# A minibinder against a bacterial cold shock protein

The target, a bacterial cold shock protein: MKQGTVKWFNADKGYGFITTEDGDVFVHFSAINKEGFKTLEEGEKVTLDVEDGDRGPQAANVTPA

The starting minibinder, of 82 residues: MSLEEEAFRFMEALENGEGYSRHELREALRMIRLYKRLFRPAIRRLRRRGDESSREEATALRYMIDMLDELERKIERALRRQ

Computed backbone of the complex, before any changes:
């Protein structure tokens, strides 16, 4: 589990990036643990897990901090 | 609802164990392949612009293609099991 700050999130397309101490991490809205709207705002503080894949790190279990 | 949201909703339903007919799975494959055909030229256009925000968006679309590739493989395996 890591802490991060939302770098940007395009709500219309459902993806963006979260800045962590280990670098920027791609986030898709499917990874967001929120009731109702699965969106993020620039600057929002979150906790997340980072999953390593063949093409790079990807956010999972993104939760408001 | 965007094309990305439709793909995600289908993937979420499939992962939650909802049953889909062979016809529905084949239609999903057609849509996934169409989306990937649209995303690849968009990535090229963004990379040609060369500014930072275009490069980040191209990277995001690359991740989207990878997620669709994984979903495509899951659907293909499901069709083989039917």
């Amino acid at each position: 589990m890591k802490q991060g700050t939302v770098k940007w999130f395009n709500a219309d397309k459902g993806y963006g990036f979260i800045t962590t101490e280990d670098g920027d991490v791609f986030v898709h809205f499917s990874a967001i643990n929120k009731e109702g709207f699965k969106t993020l705002e620039e600057g929002e503080k979150v906790t997340l897990d980072v999953e390593d894949g063949d093409r790079g790190p990807q956010a999972a279990n993104v939760t408001p901090a | 609802m965007s094309l990305e949201e439709e793909a995600f909703r289908f993937m979420e339903a499939l992962e939650n164990g909802e049953g889909y007919s062979r016809h529905e799975l084949r239609e999903a494959l057609r849509m996934i392949r169409l989306y990937k055909r649209l995303f690849r030229p968009a990535i090229r256009r963004l990379r040609r612009r060369g500014d930072e925000s275009s490069r980040e968006e191209a990277t995001a679309l690359r991740y989207m293609i990878d997620m669709l590739d994984e979903l495509e493989r899951k659907i293909e395996r499901a069709l083989r099991r039917q």

The site centres on target strands that expose Trp8, Tyr15, Phe17, Phe26 and His28, with Phe29 alongside and the basic Lys7, Lys13, Lys38 and Arg55 nearby. The binder lays its third helix across these strands, while its first helix meets target Phe29 and Ser30. All structures and binding effects here are computed, not measured. Each candidate is made from the best design so far, called the template, and every mutation is in the binder.

1. The predicted effect of Met67→Thr on binding, judged against the template, is a reduction. Methionine rests against target His28, which the shorter, branched threonine may fail to reach. The candidate cannot be placed reliably on the target.

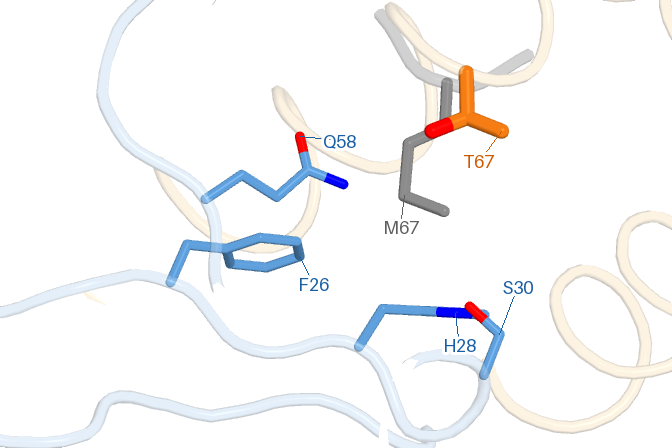
Met67→Thr overlaid on the template's pose, with the old side chain gray, the new one orange, and target residues, including His28, blue. Dashes in these pictures mark polar contacts in a single prediction; a bond that most other predictions lack is treated as absent in the text.

2. Modelled binding after Glu4→Arg, Glu56→Ile and Tyr63→Phe is on par with the template's. The binder sits differently: its Arg4 hydrogen-bonds to the backbone of target Ala11 and Lys38, its Ile56 exchanges a salt bridge to target Lys7 for packing on further aromatic rings, and its Phe63 meets target His28. The template stays.

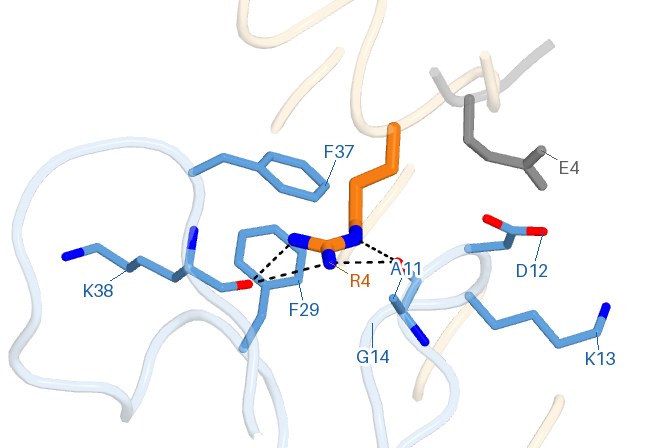
Glu4→Arg near target Ala11, Phe29 and Lys38, with the old binder overlaid on the new pose.

3. The computed interface with Tyr63→His is likely worse than the template's. Tyrosine lies against target Phe26 and Gly56 and hydrogen-bonds to the backbone of target Pro57. The smaller, more polar histidine probably covers this patch less well, and no dependable arrangement emerges.

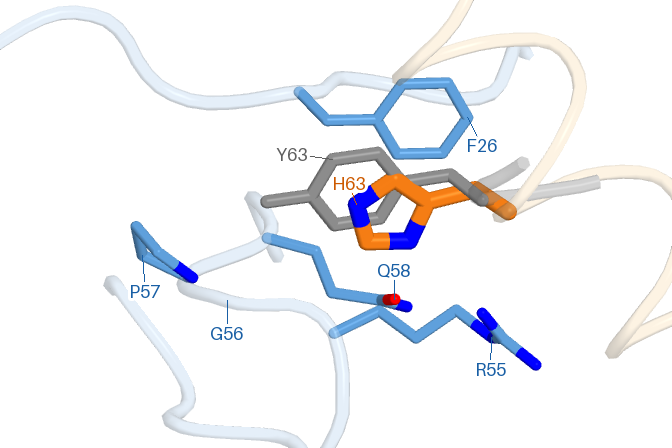
Tyr63→His beside target Phe26, Gly56 and Pro57.

4. Thr59→Val, compared with the template, is predicted to preserve affinity. Both similarly sized side chains touch target Phe17, so the threonine hydroxyl seems dispensable. The mutation is not kept.

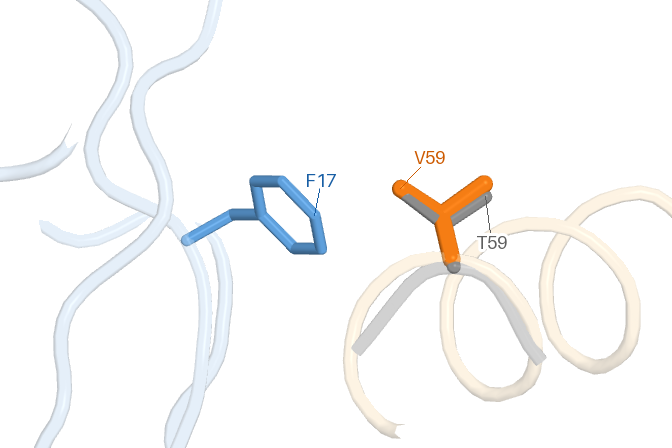
Thr59→Val beside target Phe17.

5. Against the target, the Ala60→Asn form is expected to perform far worse than the template. Alanine sets its methyl group against target Tyr15 and Phe26. A larger, polar amide plausibly crowds these rings, although the candidate's placement is uncertain.

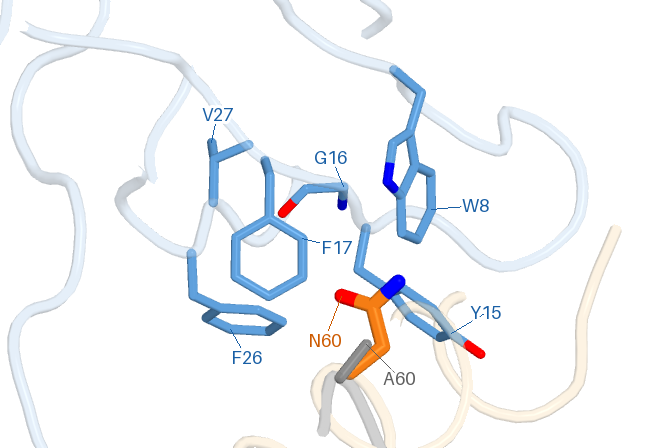
Ala60→Asn overlaid on the template's pose, near target Tyr15 and Phe26.

6. The predicted effect of Tyr63→Glu is a large reduction in binding. Glutamate removes the ring that covers target Phe26 and Gly56 and would bring charge to a mostly nonpolar patch, which may explain why no clear binding mode remains.

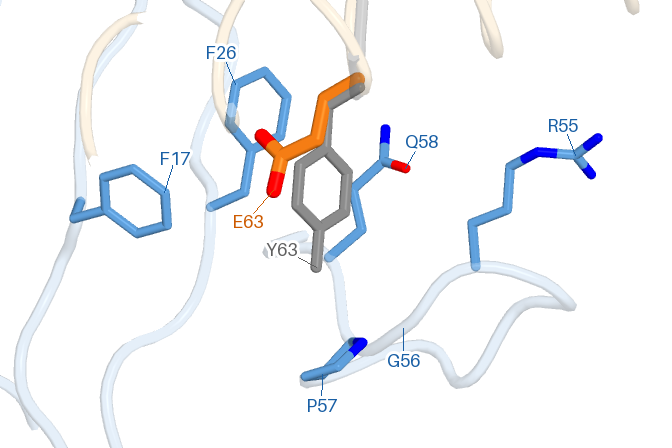
Tyr63→Glu overlaid on the template's pose, near target Phe26 and Gly56.

7. Modelled binding after Phe8→Gln is worse than the template's. Phenylalanine contacts target Phe29 and Ser30, whereas the glutamine form has no trustworthy placement. A polar amide may be a poor neighbour for the target's ring.

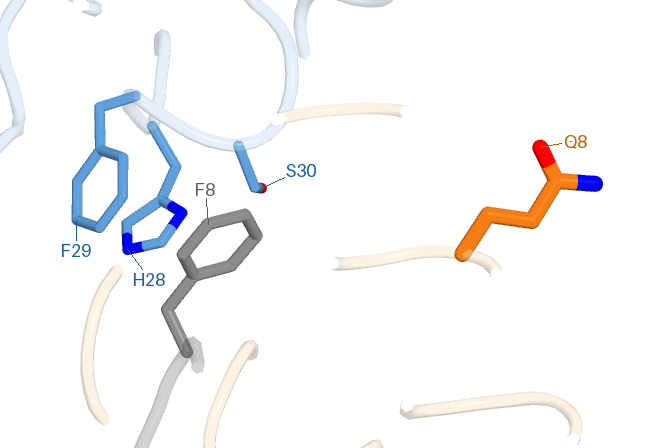
Phe8→Gln overlaid on the template's pose, near target His28, Phe29 and Ser30.

8. The computed interface with Ala60→Glu, Leu61→Ala and Asp66→Ser is likely far worse than the template's. The original residues supply packing against target Tyr15 and Phe26 and a salt bridge to target Arg55; the candidate's contacts cannot be assigned. Crowding at binder position 60 would fit candidate 5, but any of the three mutations may contribute.

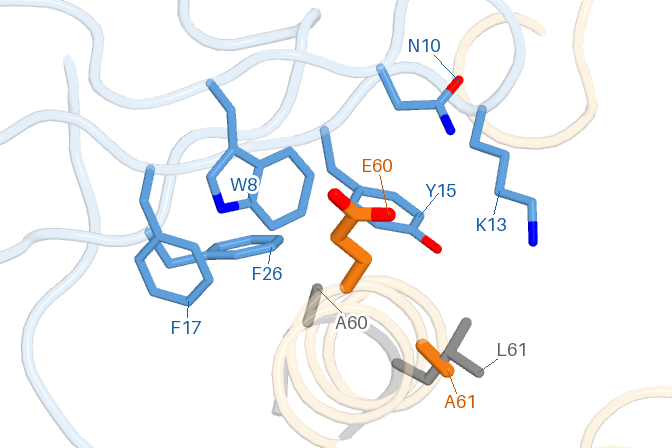
Ala60→Glu and Leu61→Ala overlaid on the template's pose, near target Lys13, Tyr15 and Phe26.

9. Glu5→Arg, compared with the template, is predicted to enhance affinity greatly. Glutamate merely leans on target Phe29. Arginine keeps that contact, adds target Gly14 and Phe37, and hydrogen-bonds to the backbone of target Ala11 and Lys38. Its long side chain, tipped with hydrogen-bond donors, appears well suited to loop carbonyls. Binder Ser2 also bonds to the backbone of target Asp12, and binder Glu4 replaces Glu57 as the salt-bridge partner of target Lys13. This candidate becomes the template.

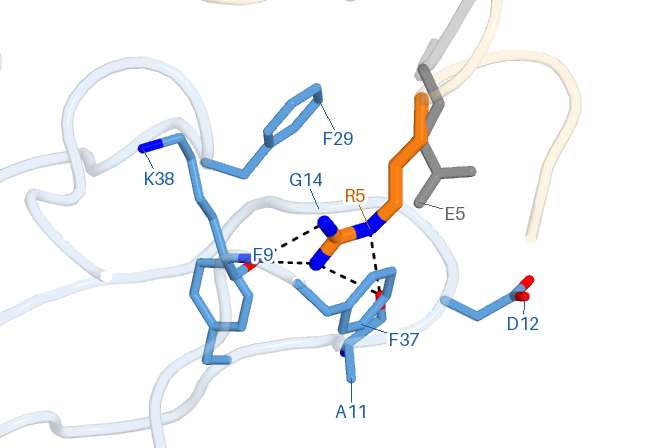
Glu5→Arg among target Ala11, Gly14, Phe29, Phe37 and Lys38.

10. The form carrying Glu57→Leu, Ala60→Lys and Met67→Thr is expected to perform far worse than the template. Binder Glu57 now has no steady contact to lose, but lysine may crowd target Tyr15 and Phe26, and Met67→Thr is unfavourable alone. The complex is poorly defined, and the loss cannot be apportioned.

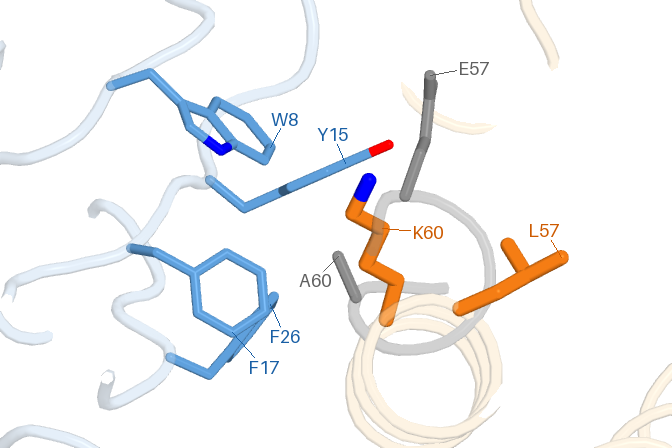
Ala60→Lys and Glu57→Leu near target Trp8, Tyr15, Phe17 and Phe26.

11. The predicted effect of Arg62→Glu on binding is an improvement. The binder's arginine holds a positive charge close to target Arg55, whereas glutamate lies against that residue and forms a salt bridge. Turning repulsion into attraction is the probable benefit, and this candidate becomes the template.

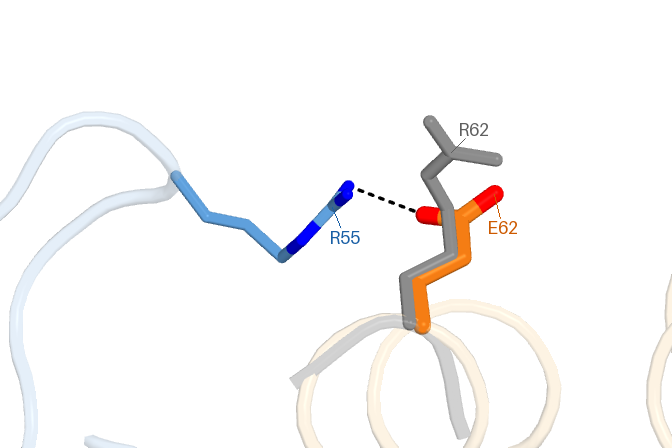
Arg62→Glu beside target Arg55.

12. Modelled binding after Leu61→Glu is worse than the template's. Glutamate retains leucine's contact with target Tyr15, adding a hydrogen bond to it and a salt bridge to target Lys13. These gains may not repay the cost of partly burying a charge. Elsewhere, binder Glu56 loses its packing against target Trp8, and binder Glu52 approaches the like-charged target Asp24.

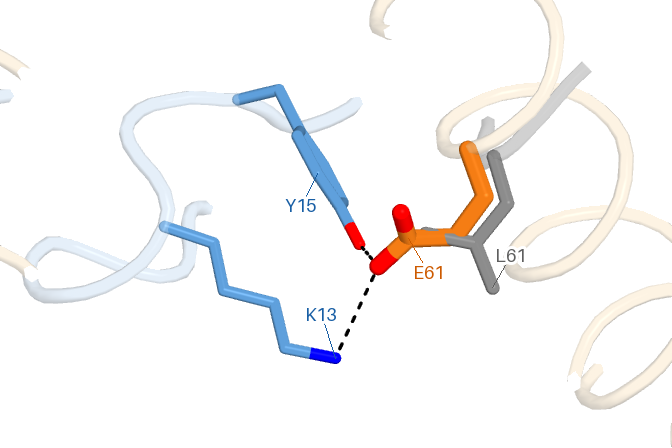
Leu61→Glu beside target Lys13 and Tyr15.

13. The computed interface with Tyr63→Phe is likely about as good as the template's. The ring still meets target Phe26, Arg55 and Gly56 and now reaches target Gln58, while the hydrogen bond to the backbone of target Pro57 disappears. The ring thus seems to matter more than the hydroxyl. The template is unchanged.

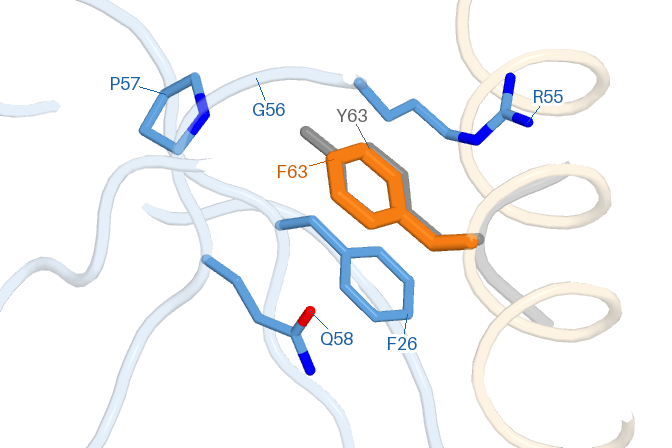
Tyr63→Phe among target Phe26, Arg55, Pro57 and Gln58.

14. Together, Glu12→Trp, Glu62→Gln and Tyr63→Trp are predicted to reduce affinity sharply. Binder Glu12 only grazes target Ser30, and its replacement finds no steady partner. Binder Gln62 gives up the salt bridge to target Arg55, while binder Trp63 meets the same residues as phenylalanine does in candidate 13. Lost charge pairing and added bulk are both plausible causes, but neither is isolated.

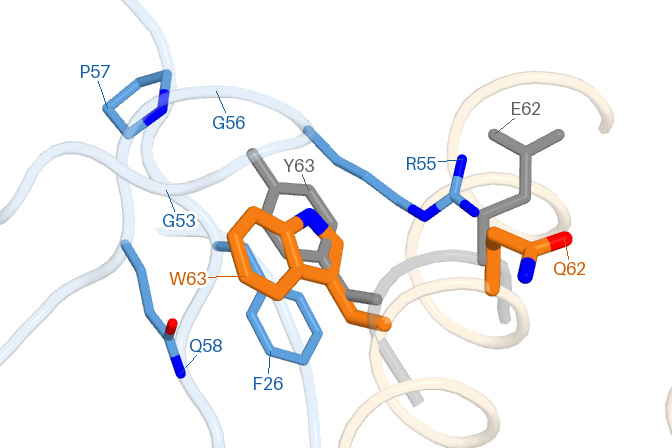
Tyr63→Trp and Glu62→Gln near target Phe26, Arg55 and Gln58.

15. Against the target, the Thr59→Arg form is expected to perform on a par with the template. Arginine touches target Phe17 as threonine and valine do, suggesting a position tolerant of both size and charge. The template stays.

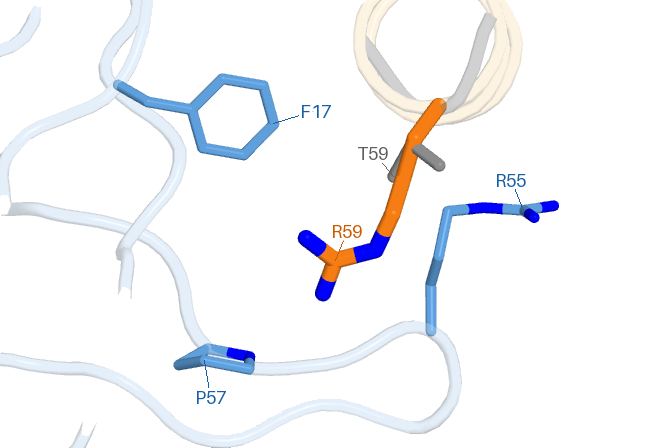
Thr59→Arg near target Phe17, Arg55 and Pro57.

16. The predicted effect of Glu56→Ser on binding is neutral. Serine keeps the hydrogen bond and packing with target Trp8, but loses the salt bridge to target Lys7 and contact with target Phe17. Relief of repulsion from target Asp24 may compensate, as may new contacts from binder Glu57 and Ala60 to target Trp8. The mutation is not kept.

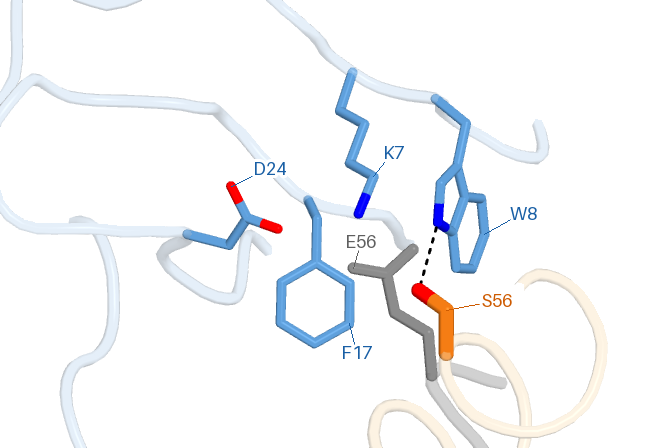
Glu56→Ser among target Lys7, Trp8, Phe17 and Asp24.

17. Modelled binding after Phe8→Gly, Thr59→Arg and Tyr63→Phe is better than the template's. Glycine surrenders most contact with target His28 and Phe29, and arginine stays on target Phe17. Binder Phe63 lacks tyrosine's hydrogen bond but extends its packing to target Phe17, Pro57 and Gln58. Meanwhile, binder Glu4 settles against target Lys13 and Tyr15, and binder Arg5 gains a backbone-to-backbone hydrogen bond with target Lys13. The other two mutations are each neutral alone, so glycine may help by letting the first helix move closer, but it is untested alone and the benefit may need the combination. All three enter the template.

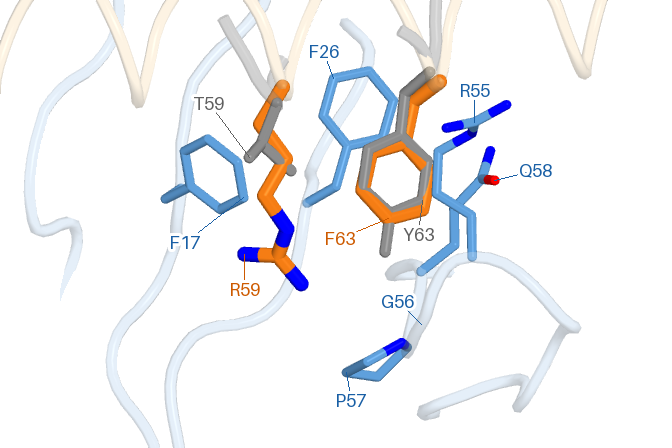
Tyr63→Phe and Thr59→Arg near target Phe17, Phe26, Pro57 and Gln58.

18. The computed interface with Arg9→Asp is likely about equal to the template's. Either residue only brushes target Phe29. Binder Arg5 loses its contacts with target Asp12, Gly14 and Lys38, while binder Glu56 regains target Phe17, with little apparent net effect. The mutation is not kept.

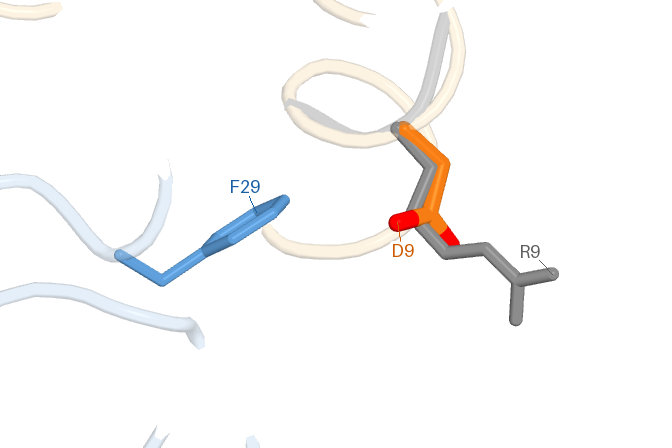
Arg9→Asp beside target Phe29.

The best design overall is candidate 17, which carries Glu5→Arg, Phe8→Gly, Thr59→Arg, Arg62→Glu and Tyr63→Phe. Its interface is modelled with confidence, and its predicted binding is far better than the starting design's.

Its sequence: MSLEREAGRFMEALENGEGYSRHELREALRMIRLYKRLFRPAIRRLRRRGDESSREEARALEFMIDMLDELERKIERALRRQ

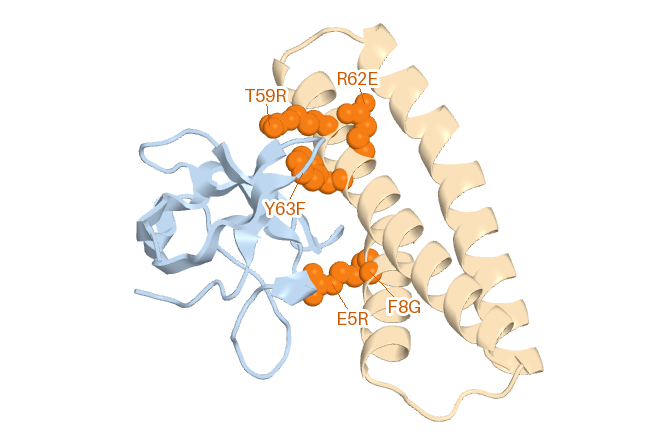
The whole final complex, with the target pale blue, the binder pale orange, and side chains that differ from the start as orange spheres.

For this target, the predictions favour a binder with nonpolar side chains over the aromatic strands: a small Ala60, Leu61 against target Tyr15, phenylalanine or tyrosine at position 63, and Met67 against target His28. Around that core, they favour binder Arg5 reaching the target's loop backbone, and acidic residues facing target Arg55 at binder position 62 and perhaps 66. Binder positions 9, 56 and 59 tolerate the substitutions tried, and position 8 accepts glycine, at least in combination. The changes to avoid in the binder are larger polar residues at 60, glutamate at 61, histidine or glutamate at 63, threonine at 67, glutamine at 8, and a positive charge at 62.